User: The target is nuclear factor of kappa light polypeptide protein enhancer in B-cells inhibitor-like 1, from Desmophyllum pertusum, possibly a single domain: MPSKADEEARHIYDKKVGSFIENTPSTIRYADVPWPCDGTAEDMVAVMLSGEEEQNVIRKRIKELALFWHPDKFFLRFGDNLSSQDRELITDAVLDISKQISAFWKGNDSEMQCT

The starting minibinder has 87 residues: NDDDGLTGAERRRRLRRLRRNNRFLLQLAQSIIARKAGRRRFVAQLRKVERSIRALLRLVAAGGNVSRLEAMRQNIKRVMQRILDAN

Computed backbone of the complex, before any changes:
Amino acid sequence: MPSKADEEARHIYDKKVGSFIENTPSTIRYADVPWPCDGTAEDMVAVMLSGEEEQNVIRKRIKELALFWHPDKFFLRFGDNLSSQDRELITDAVLDISKQISAFWKGNDSEMQCT
Amino acid sequence: NDDDGLTGAERRRRLRRLRRNNRFLLQLAQSIIARKAGRRRFVAQLRKVERSIRALLRLVAAGGNVSRLEAMRQNIKRVMQRILDAN
């Protein structure tokens, strides 16, 4: 069973993303981006999926995360608002998260193929 | 040109942002086209978007109604978003 803390961390992230989409800052600093946590891209993917145990739910969630963090879509959607000072840092972080989501997707897909 | 009640300084600032943001949008379109060269129909759609961005850059450089130019830009972004979502 997922822990209460794991579900809360995912819920906090979801609220943060929803608020960011609804009320996107006119100037997006690094700290304004709804990073799931302060850790590595691997840590961030873990937070975004925390408390998820059902494979169908995990698969659907990974698709949603891949769409939001897809570099081309992220920069089309938010690039106008990125602080020029933080643009490079934000870009690098988004690319790292996107790569990690892809890596998680491939690992998850391999597990499903065994059945 | 006193559109949308902007001061001269506000107008100049918004035009500078439009130019910068349109150059970024152009670079993004060009980067996608380069990475997706084998997807010919997709690339053809993005090249139409690329041409629209270039036309908008010329209009921004000539100066004009900021609200109208911003609306044109948002429409280009909307079209580009639909192309990306379909592919």
């Amino acid at each position: 069973m997922p822990s209460k803390a794991d579900e809360e961390a995912r819920h906090i992230y979801d609220k943060k993303v929803g608020s960011f989409i609804e009320n996107t800052p006119s100037t997006i600093r690094y700290a304004d981006v709804p990073w799931p946590c302060d850790g590595t891209a691997e840590d961030m993917v873990a937070v975004m999926l925390s408390g998820e145990e059902e494979q169908n739910v995990i698969r659907k969630r990974i698709k949603e995360l891949a769409l939001f963090w897809h570099p081309d879509k992220f920069f089309l959607r938010f690039g106008d608002n990125l602080s020029s000072q933080d643009r490079e840092l934000i870009t690098d972080a988004v690319l790292d998260i996107s790569k990690q989501i892809s890596a998680f997707w491939k690992g998850n897909d391999s597990e499903m193929q065994c059945t | 040109n006193d559109d949308d009640g902007l001061t001269g300084a506000e107008r100049r600032r918004r035009l500078r942002r439009l130019r910068r943001n349109n150059r970024f949008l152009l670079q993004l379109a060009q980067s996608i086209i380069a990475r997706k060269a084998g997807r010919r129909r997709f690339v053809a759609q993005l090249r139409k978007v690329e041409r629209s961005i270039r036309a908008l850059l010329r209009l921004v450089a000539a100066g004009g109604n900021v609200s109208r130019l911003e609306a044109m830009r948002q429409n280009i972004k909307r079209v580009m978003q639909r192309i990306l979502d379909a592919n």

Where do they meet?

Model: Binder helices 1 and 3 lie against a helical patch of the target, where hydrophobic Phe75 and Leu76 sit among charged Asp72, Lys73 and Asp80. All structures and binding outcomes here are computed, not measured. Each trial modifies the best design so far, the incumbent, and is compared with it.

User: The first trial is p.Arg73Ser, in binder helix 3, where the arginine forms a salt bridge with target Asp80. What happens?

Model: The predicted effect is negative, so the starting design stays. The variant cannot be placed reliably on the target. Serine is probably too short to reach Asp80.

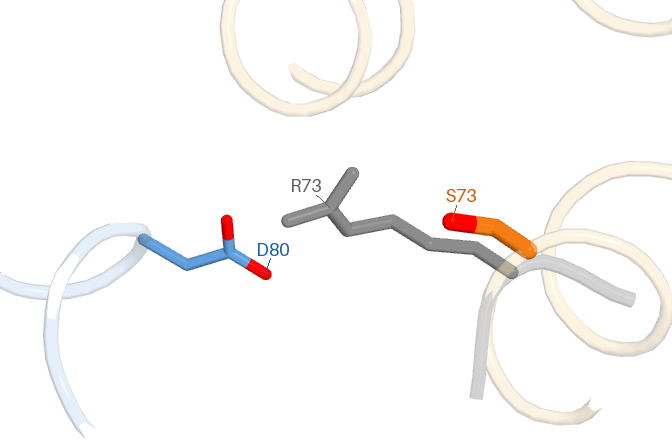
The p.Arg73Ser substitution beside target Asp80, with the old side chain gray, the new one orange and target residues blue. Each close-up shows one of several predicted models, with close polar atoms joined by dashes; some don't hold up in repeat predictions, and the text doesn't count them.

User: What about p.Asn21His with p.Leu25Tyr, in helix 1? Asn21 rests against target Asp80, and Leu25 only grazes target Leu76.

Model: Together they have a negative predicted effect and are dropped. His21 still meets Asp80, while Tyr25 contacts Leu76 and hydrogen-bonds to Asp80. However, binder Leu28 loses target Phe75, and binder Asp85 loses its salt bridge to target Lys73. Accommodating the rings may shift the binder.

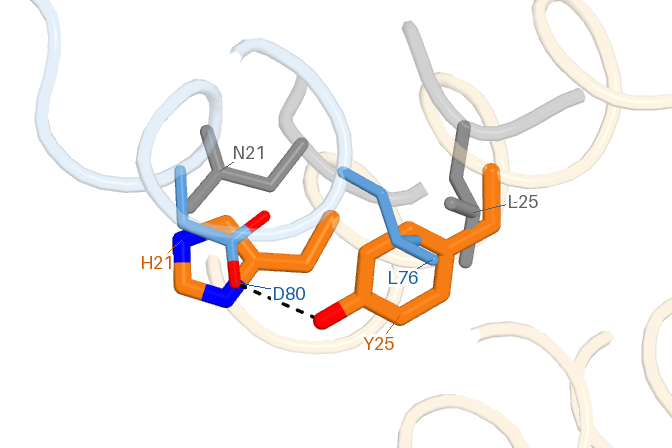
The p.Asn21His and p.Leu25Tyr substitutions with target Leu76 and Asp80.

User: Binder Leu28, in helix 1, lies against target Phe75 and Leu76. How does p.Leu28Glu fare?

Model: The predicted effect is strongly negative, and no dependable arrangement of the complex emerges. Burying a carboxylate against two hydrophobic side chains is likely costly. Leu28 stays.

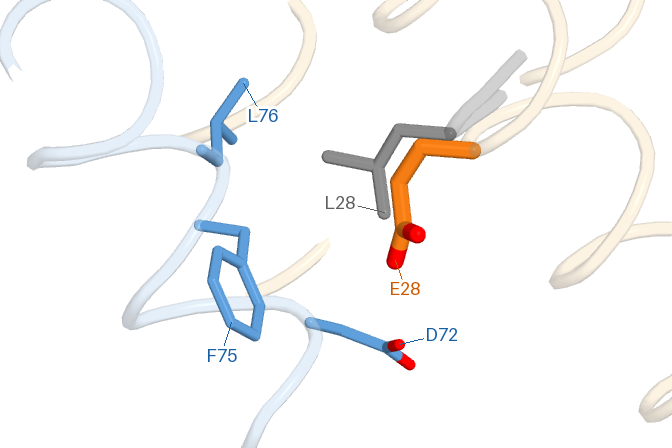
The p.Leu28Glu substitution with target Asp72, Phe75 and Leu76.

User: In helix 3, p.Gln81Met replaces a glutamine touching target Leu76. What follows?

Model: A positive predicted effect makes this the incumbent. Met81 keeps Leu76 and also reaches target Lys73. Its flexible, nonpolar side chain plausibly suits the leucine and the lysine's hydrocarbon stem better than an amide does.

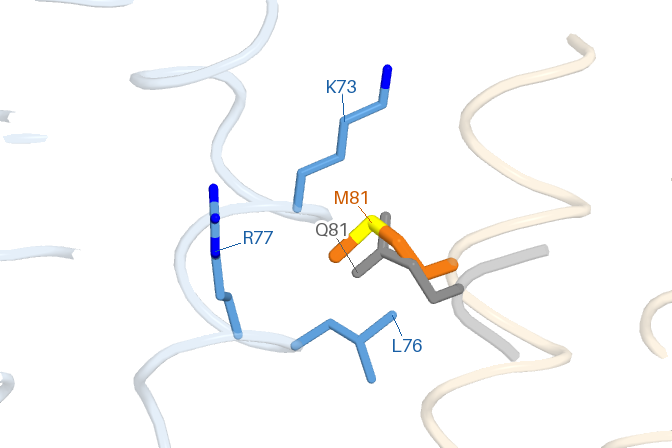
The p.Gln81Met substitution with target Lys73, Leu76 and Arg77.

User: Its neighbour Met80 also touches target Leu76. What does p.Met80Phe do?

Model: The predicted effect is about neutral, and Met80 remains. Phenylalanine meets the same leucine, suggesting that either hydrophobic side chain can cover it.

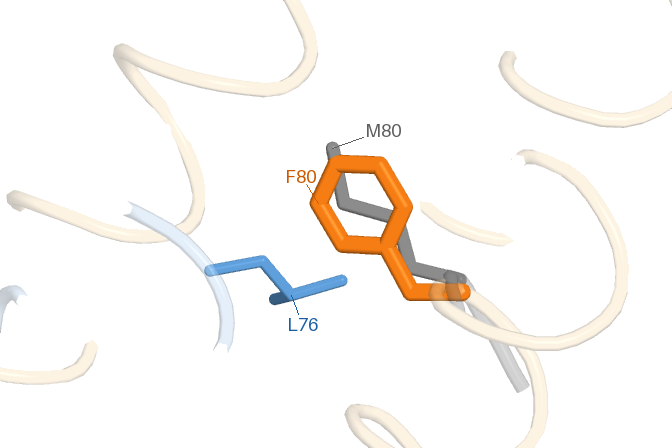
The p.Met80Phe substitution with target Leu76.

User: And p.Gln74Arg? This helix 3 glutamine has no lasting contact with the target.

Model: It comes out neutral in the prediction and is not kept. Arginine finds no stable partner either, so its charge probably contributes little.

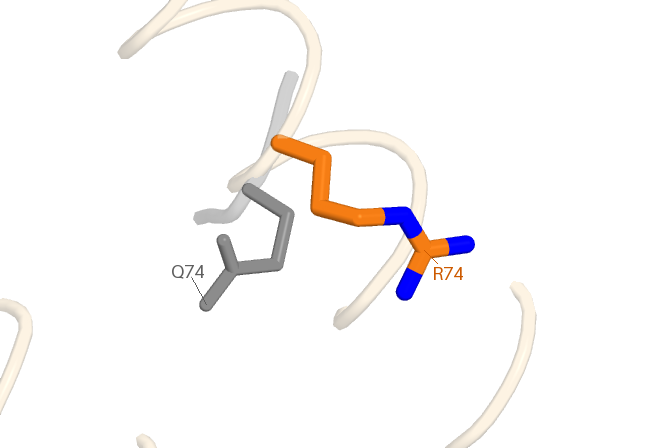
The p.Gln74Arg substitution, with no target residue near enough to draw.

User: Binder Arg35, in helix 1, makes a salt bridge with target Asp72. What about p.Arg35Ile?

Model: Here the predicted effect is strongly negative, so Arg35 stays. The binder's placement becomes uncertain, presumably because isoleucine has neither the charge nor the reach to pair with Asp72.

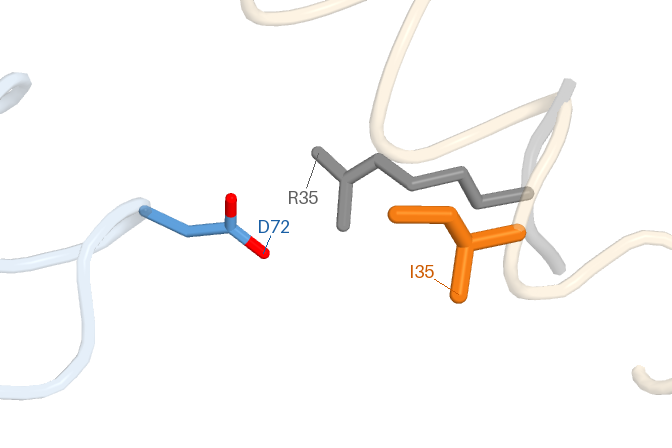
The p.Arg35Ile substitution with target Asp72.

User: Suppose p.Arg35Ile comes with p.Met81Gln, changing both the partner of target Asp72 and the methionine against target Lys73 and Leu76.

Model: The pair has a strongly negative predicted effect, leaving the incumbent in place. No trustworthy complex is modelled. Earlier comparisons disfavor each change separately, so losing both the salt bridge and nonpolar contact is a plausible cause.

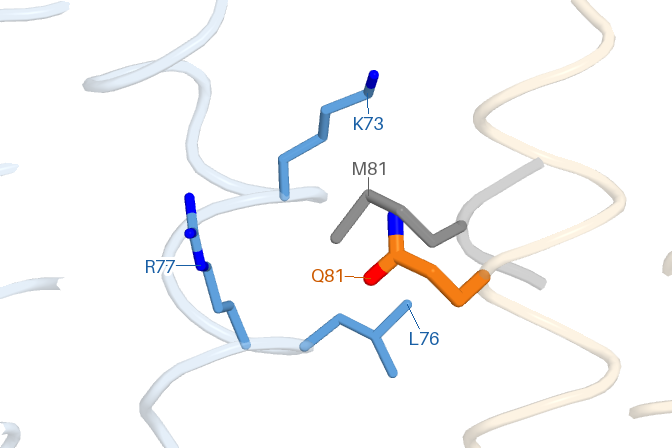
The p.Met81Gln substitution with target Lys73, Leu76 and Arg77.

User: What if p.Ile32Val accompanies p.Arg35Ile? Both original helix 1 residues contact target Asp72.

Model: Strongly negative again is the predicted effect, and neither is kept. The binder has no well-defined position. A shorter side chain at 32 cannot replace the missing charge, but valine's own effect is unclear, since p.Arg35Ile is already so damaging alone.

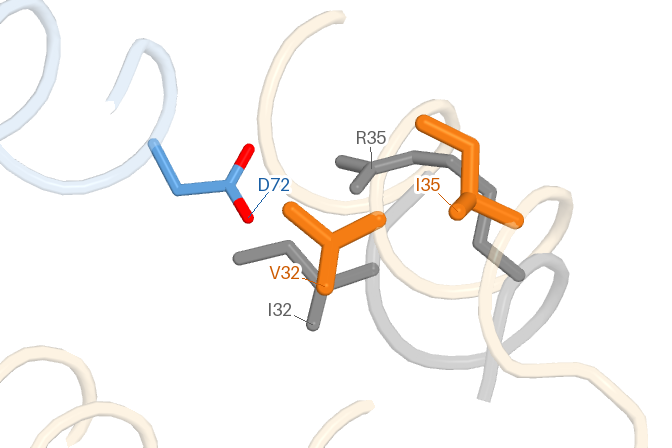
The p.Ile32Val and p.Arg35Ile substitutions with target Asp72.

User: Back at the binder leucine against target Phe75 and Leu76, how does p.Leu28Val do?

Model: It has a large negative predicted effect, so Leu28 remains. The docking is unreliable. Valine is hydrophobic but shorter and branched near the backbone. Taken with the glutamate result, this suggests the position needs leucine's reach and shape as well as its nonpolar character.

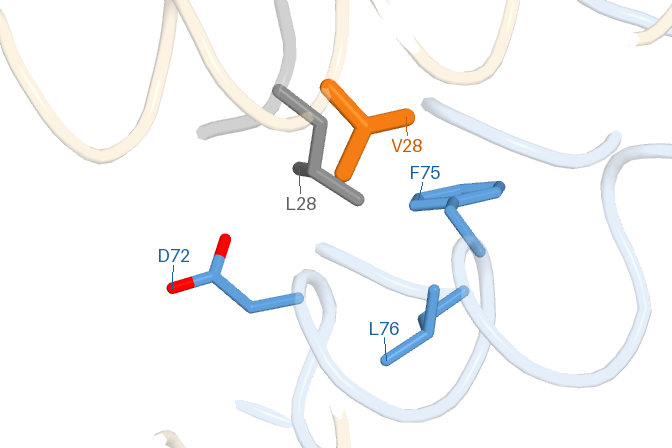
The p.Leu28Val substitution with target Asp72, Phe75 and Leu76.

User: Next is p.Arg35Ile with p.Asp85Glu. Arg35 pairs with target Asp72, and Asp85, in helix 3, with target Lys73.

Model: The predicted effect is strongly negative, and both are discarded. The complex cannot be modelled with confidence. Glutamate preserves the charge at 85, and losing Arg35 could account for the result, so this says little about glutamate itself.

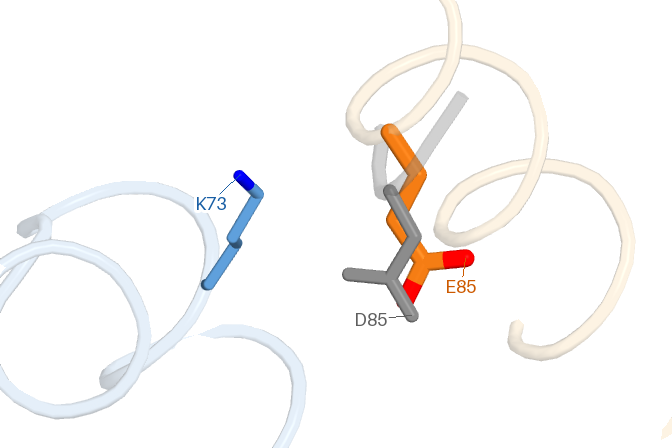
The p.Asp85Glu substitution with target Lys73.

User: Binder Leu84, in helix 3, sits against target Asp72 and Lys73. What comes of p.Leu84Gln?

Model: A strongly negative predicted effect keeps Leu84 in place. The variant's position is too uncertain to assign contacts. Although those target residues are charged, leucine probably covers their hydrocarbon portions, a role less suited to a polar amide.

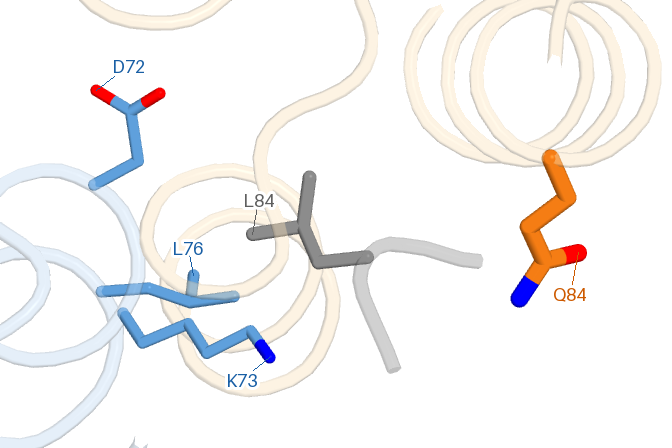
The p.Leu84Gln variant laid onto the incumbent's pose, with target Asp72, Lys73 and Leu76.

User: How about p.Phe24Gln with p.Val60Ile? Phe24, in helix 1, touches target Phe75, while Val60, in helix 2, has no regular target contact.

Model: The predicted effect is positive, and both enter the incumbent. Gln24 only brushes target Gly79 and Arg87, and Ile60 stays out of steady contact. Those contacts do not explain the gain. Glutamine might suit this polar edge, or isoleucine might stabilize the binder's fold, but neither is tested alone.

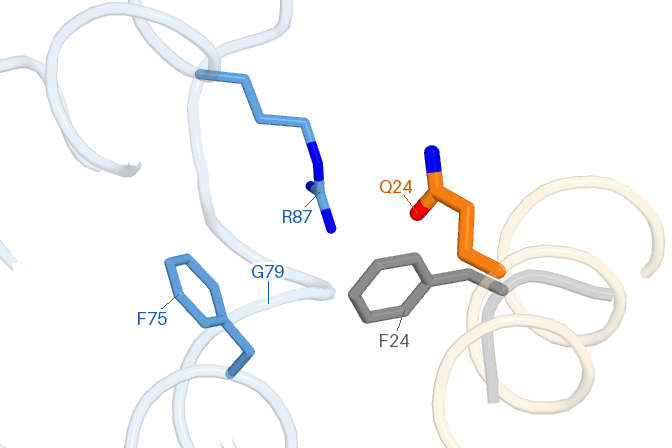
The p.Phe24Gln substitution with target Phe75, Gly79 and Arg87.

User: On this incumbent, binder Gln74 still lacks a target partner. What does p.Gln74Arg do now?

Model: Once more the predicted effect is neutral, so Gln74 stays. Arginine makes no persistent contact, suggesting this position lies outside the interface.

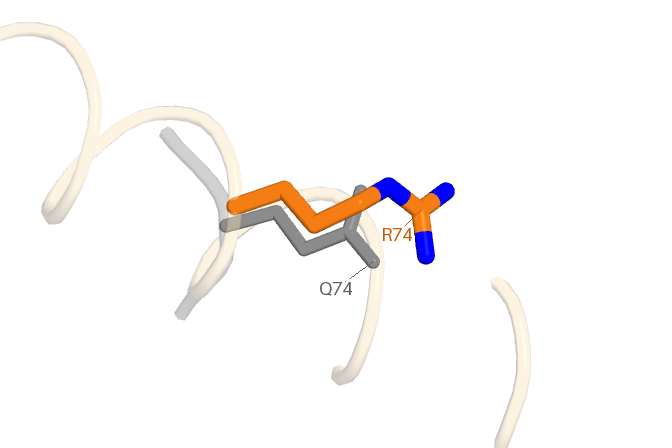
The p.Gln74Arg substitution, with no target residue close enough to show.

User: Binder Gln27, in helix 1, also has no consistent target contact. What about p.Gln27Glu?

Model: The prediction is essentially unchanged, as is the incumbent. Glutamate does not engage the target either, which probably explains why the added charge is tolerated.

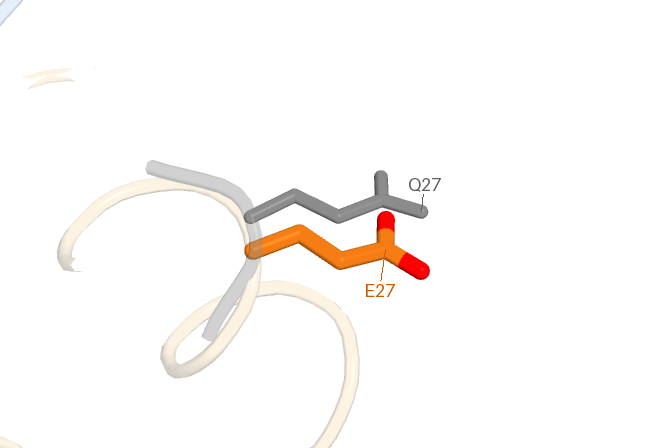
The p.Gln27Glu substitution, with no target residue within drawing range.

User: What does p.Asn21His do alone, replacing the asparagine against target Asp80?

Model: Its predicted effect is neutral, and Asn21 is retained. Histidine keeps the contact and adds a hydrogen bond to the Asp80 backbone, without evident benefit. This points toward Tyr25 as the problem in the earlier pair, although the surrounding design has since changed.

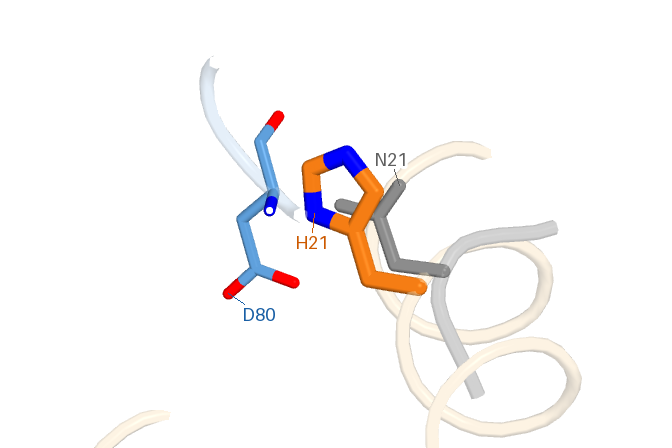
The p.Asn21His substitution with target Asp80.

User: And p.Arg73His, at the helix 3 salt bridge to target Asp80?

Model: This substitution has a positive predicted effect and is carried forward. His73 hydrogen-bonds to Asp80, binder Lys77 gains close contact with that aspartate, and binder Gln24 gains a hydrogen bond to target Arg87. Given the serine result, position 73 may need a polar group that reaches Asp80 more than it needs a full charge.

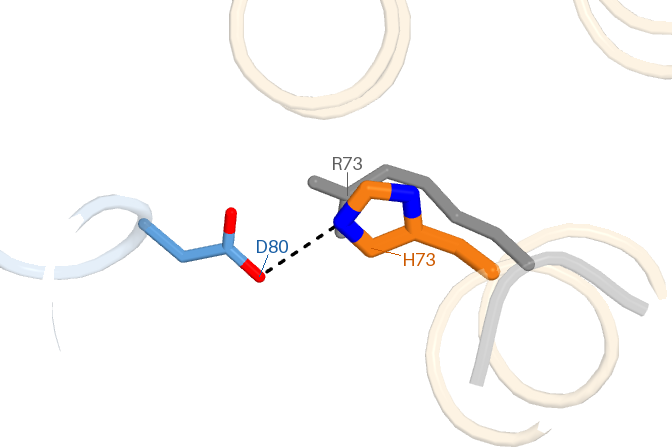
The p.Arg73His substitution with target Asp80.

User: Binder Met80 still lies against target Leu76. How does p.Met80Leu fare?

Model: The predicted effect is roughly neutral, so Met80 stays. Leucine keeps that contact, while binder Gln24 settles against target Arg87 and binder Leu84 loses target Leu76. These shifts may offset each other, and position 80 seems tolerant of different hydrophobic shapes.

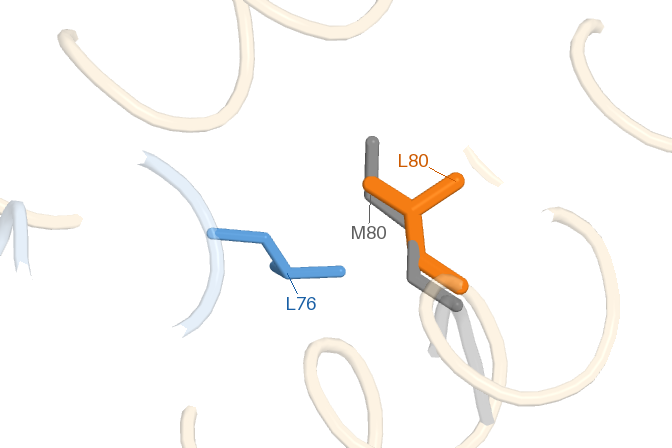
The p.Met80Leu substitution with target Leu76.

User: Which design is best overall?

Model: It carries p.Phe24Gln, p.Val60Ile, p.Arg73His and p.Gln81Met: NDDDGLTGAERRRRLRRLRRNNRQLLQLAQSIIARKAGRRRFVAQLRKVERSIRALLRLIAAGGNVSRLEAMHQNIKRVMMRILDAN

Relative to the start, their combined predicted effect is strongly positive, and the interface is modelled with confidence.

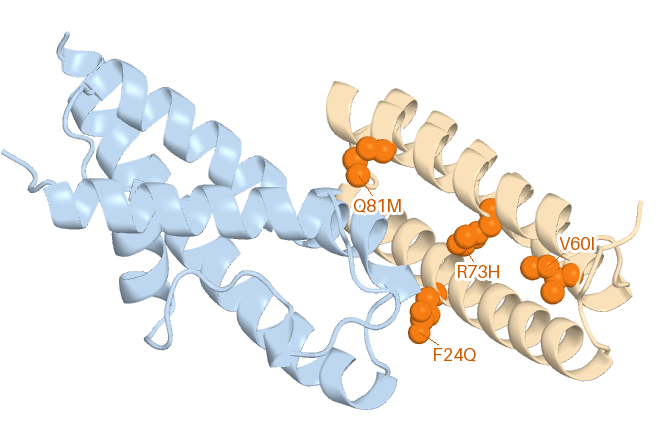
The whole final complex, with the target pale blue, the binder pale orange and side chains that differ from the start as orange spheres.

User: What does this target want from a binder?

Model: The predictions favor a hydrophobic centre with polar partners around it. Binder Leu28 covers target Phe75 and Leu76, while binder Met80, Met81 and Leu84 also gather around Leu76. Position 80 accepts methionine, phenylalanine or leucine, and 81 prefers methionine to glutamine.

Around that centre, they favor binder Arg35 paired with target Asp72, and binder His73 hydrogen-bonded to target Asp80. Binder Lys77, Asp85 and Gln24 meet target Asp80, Lys73 and Arg87 respectively, though their separate contributions are untested.

They disfavor glutamate or valine at binder position 28, isoleucine at 35, serine at 73, glutamine at 84 and possibly tyrosine at 25. Adding charge at 27 or 74, where the target offers no steady partner, brings no predicted gain.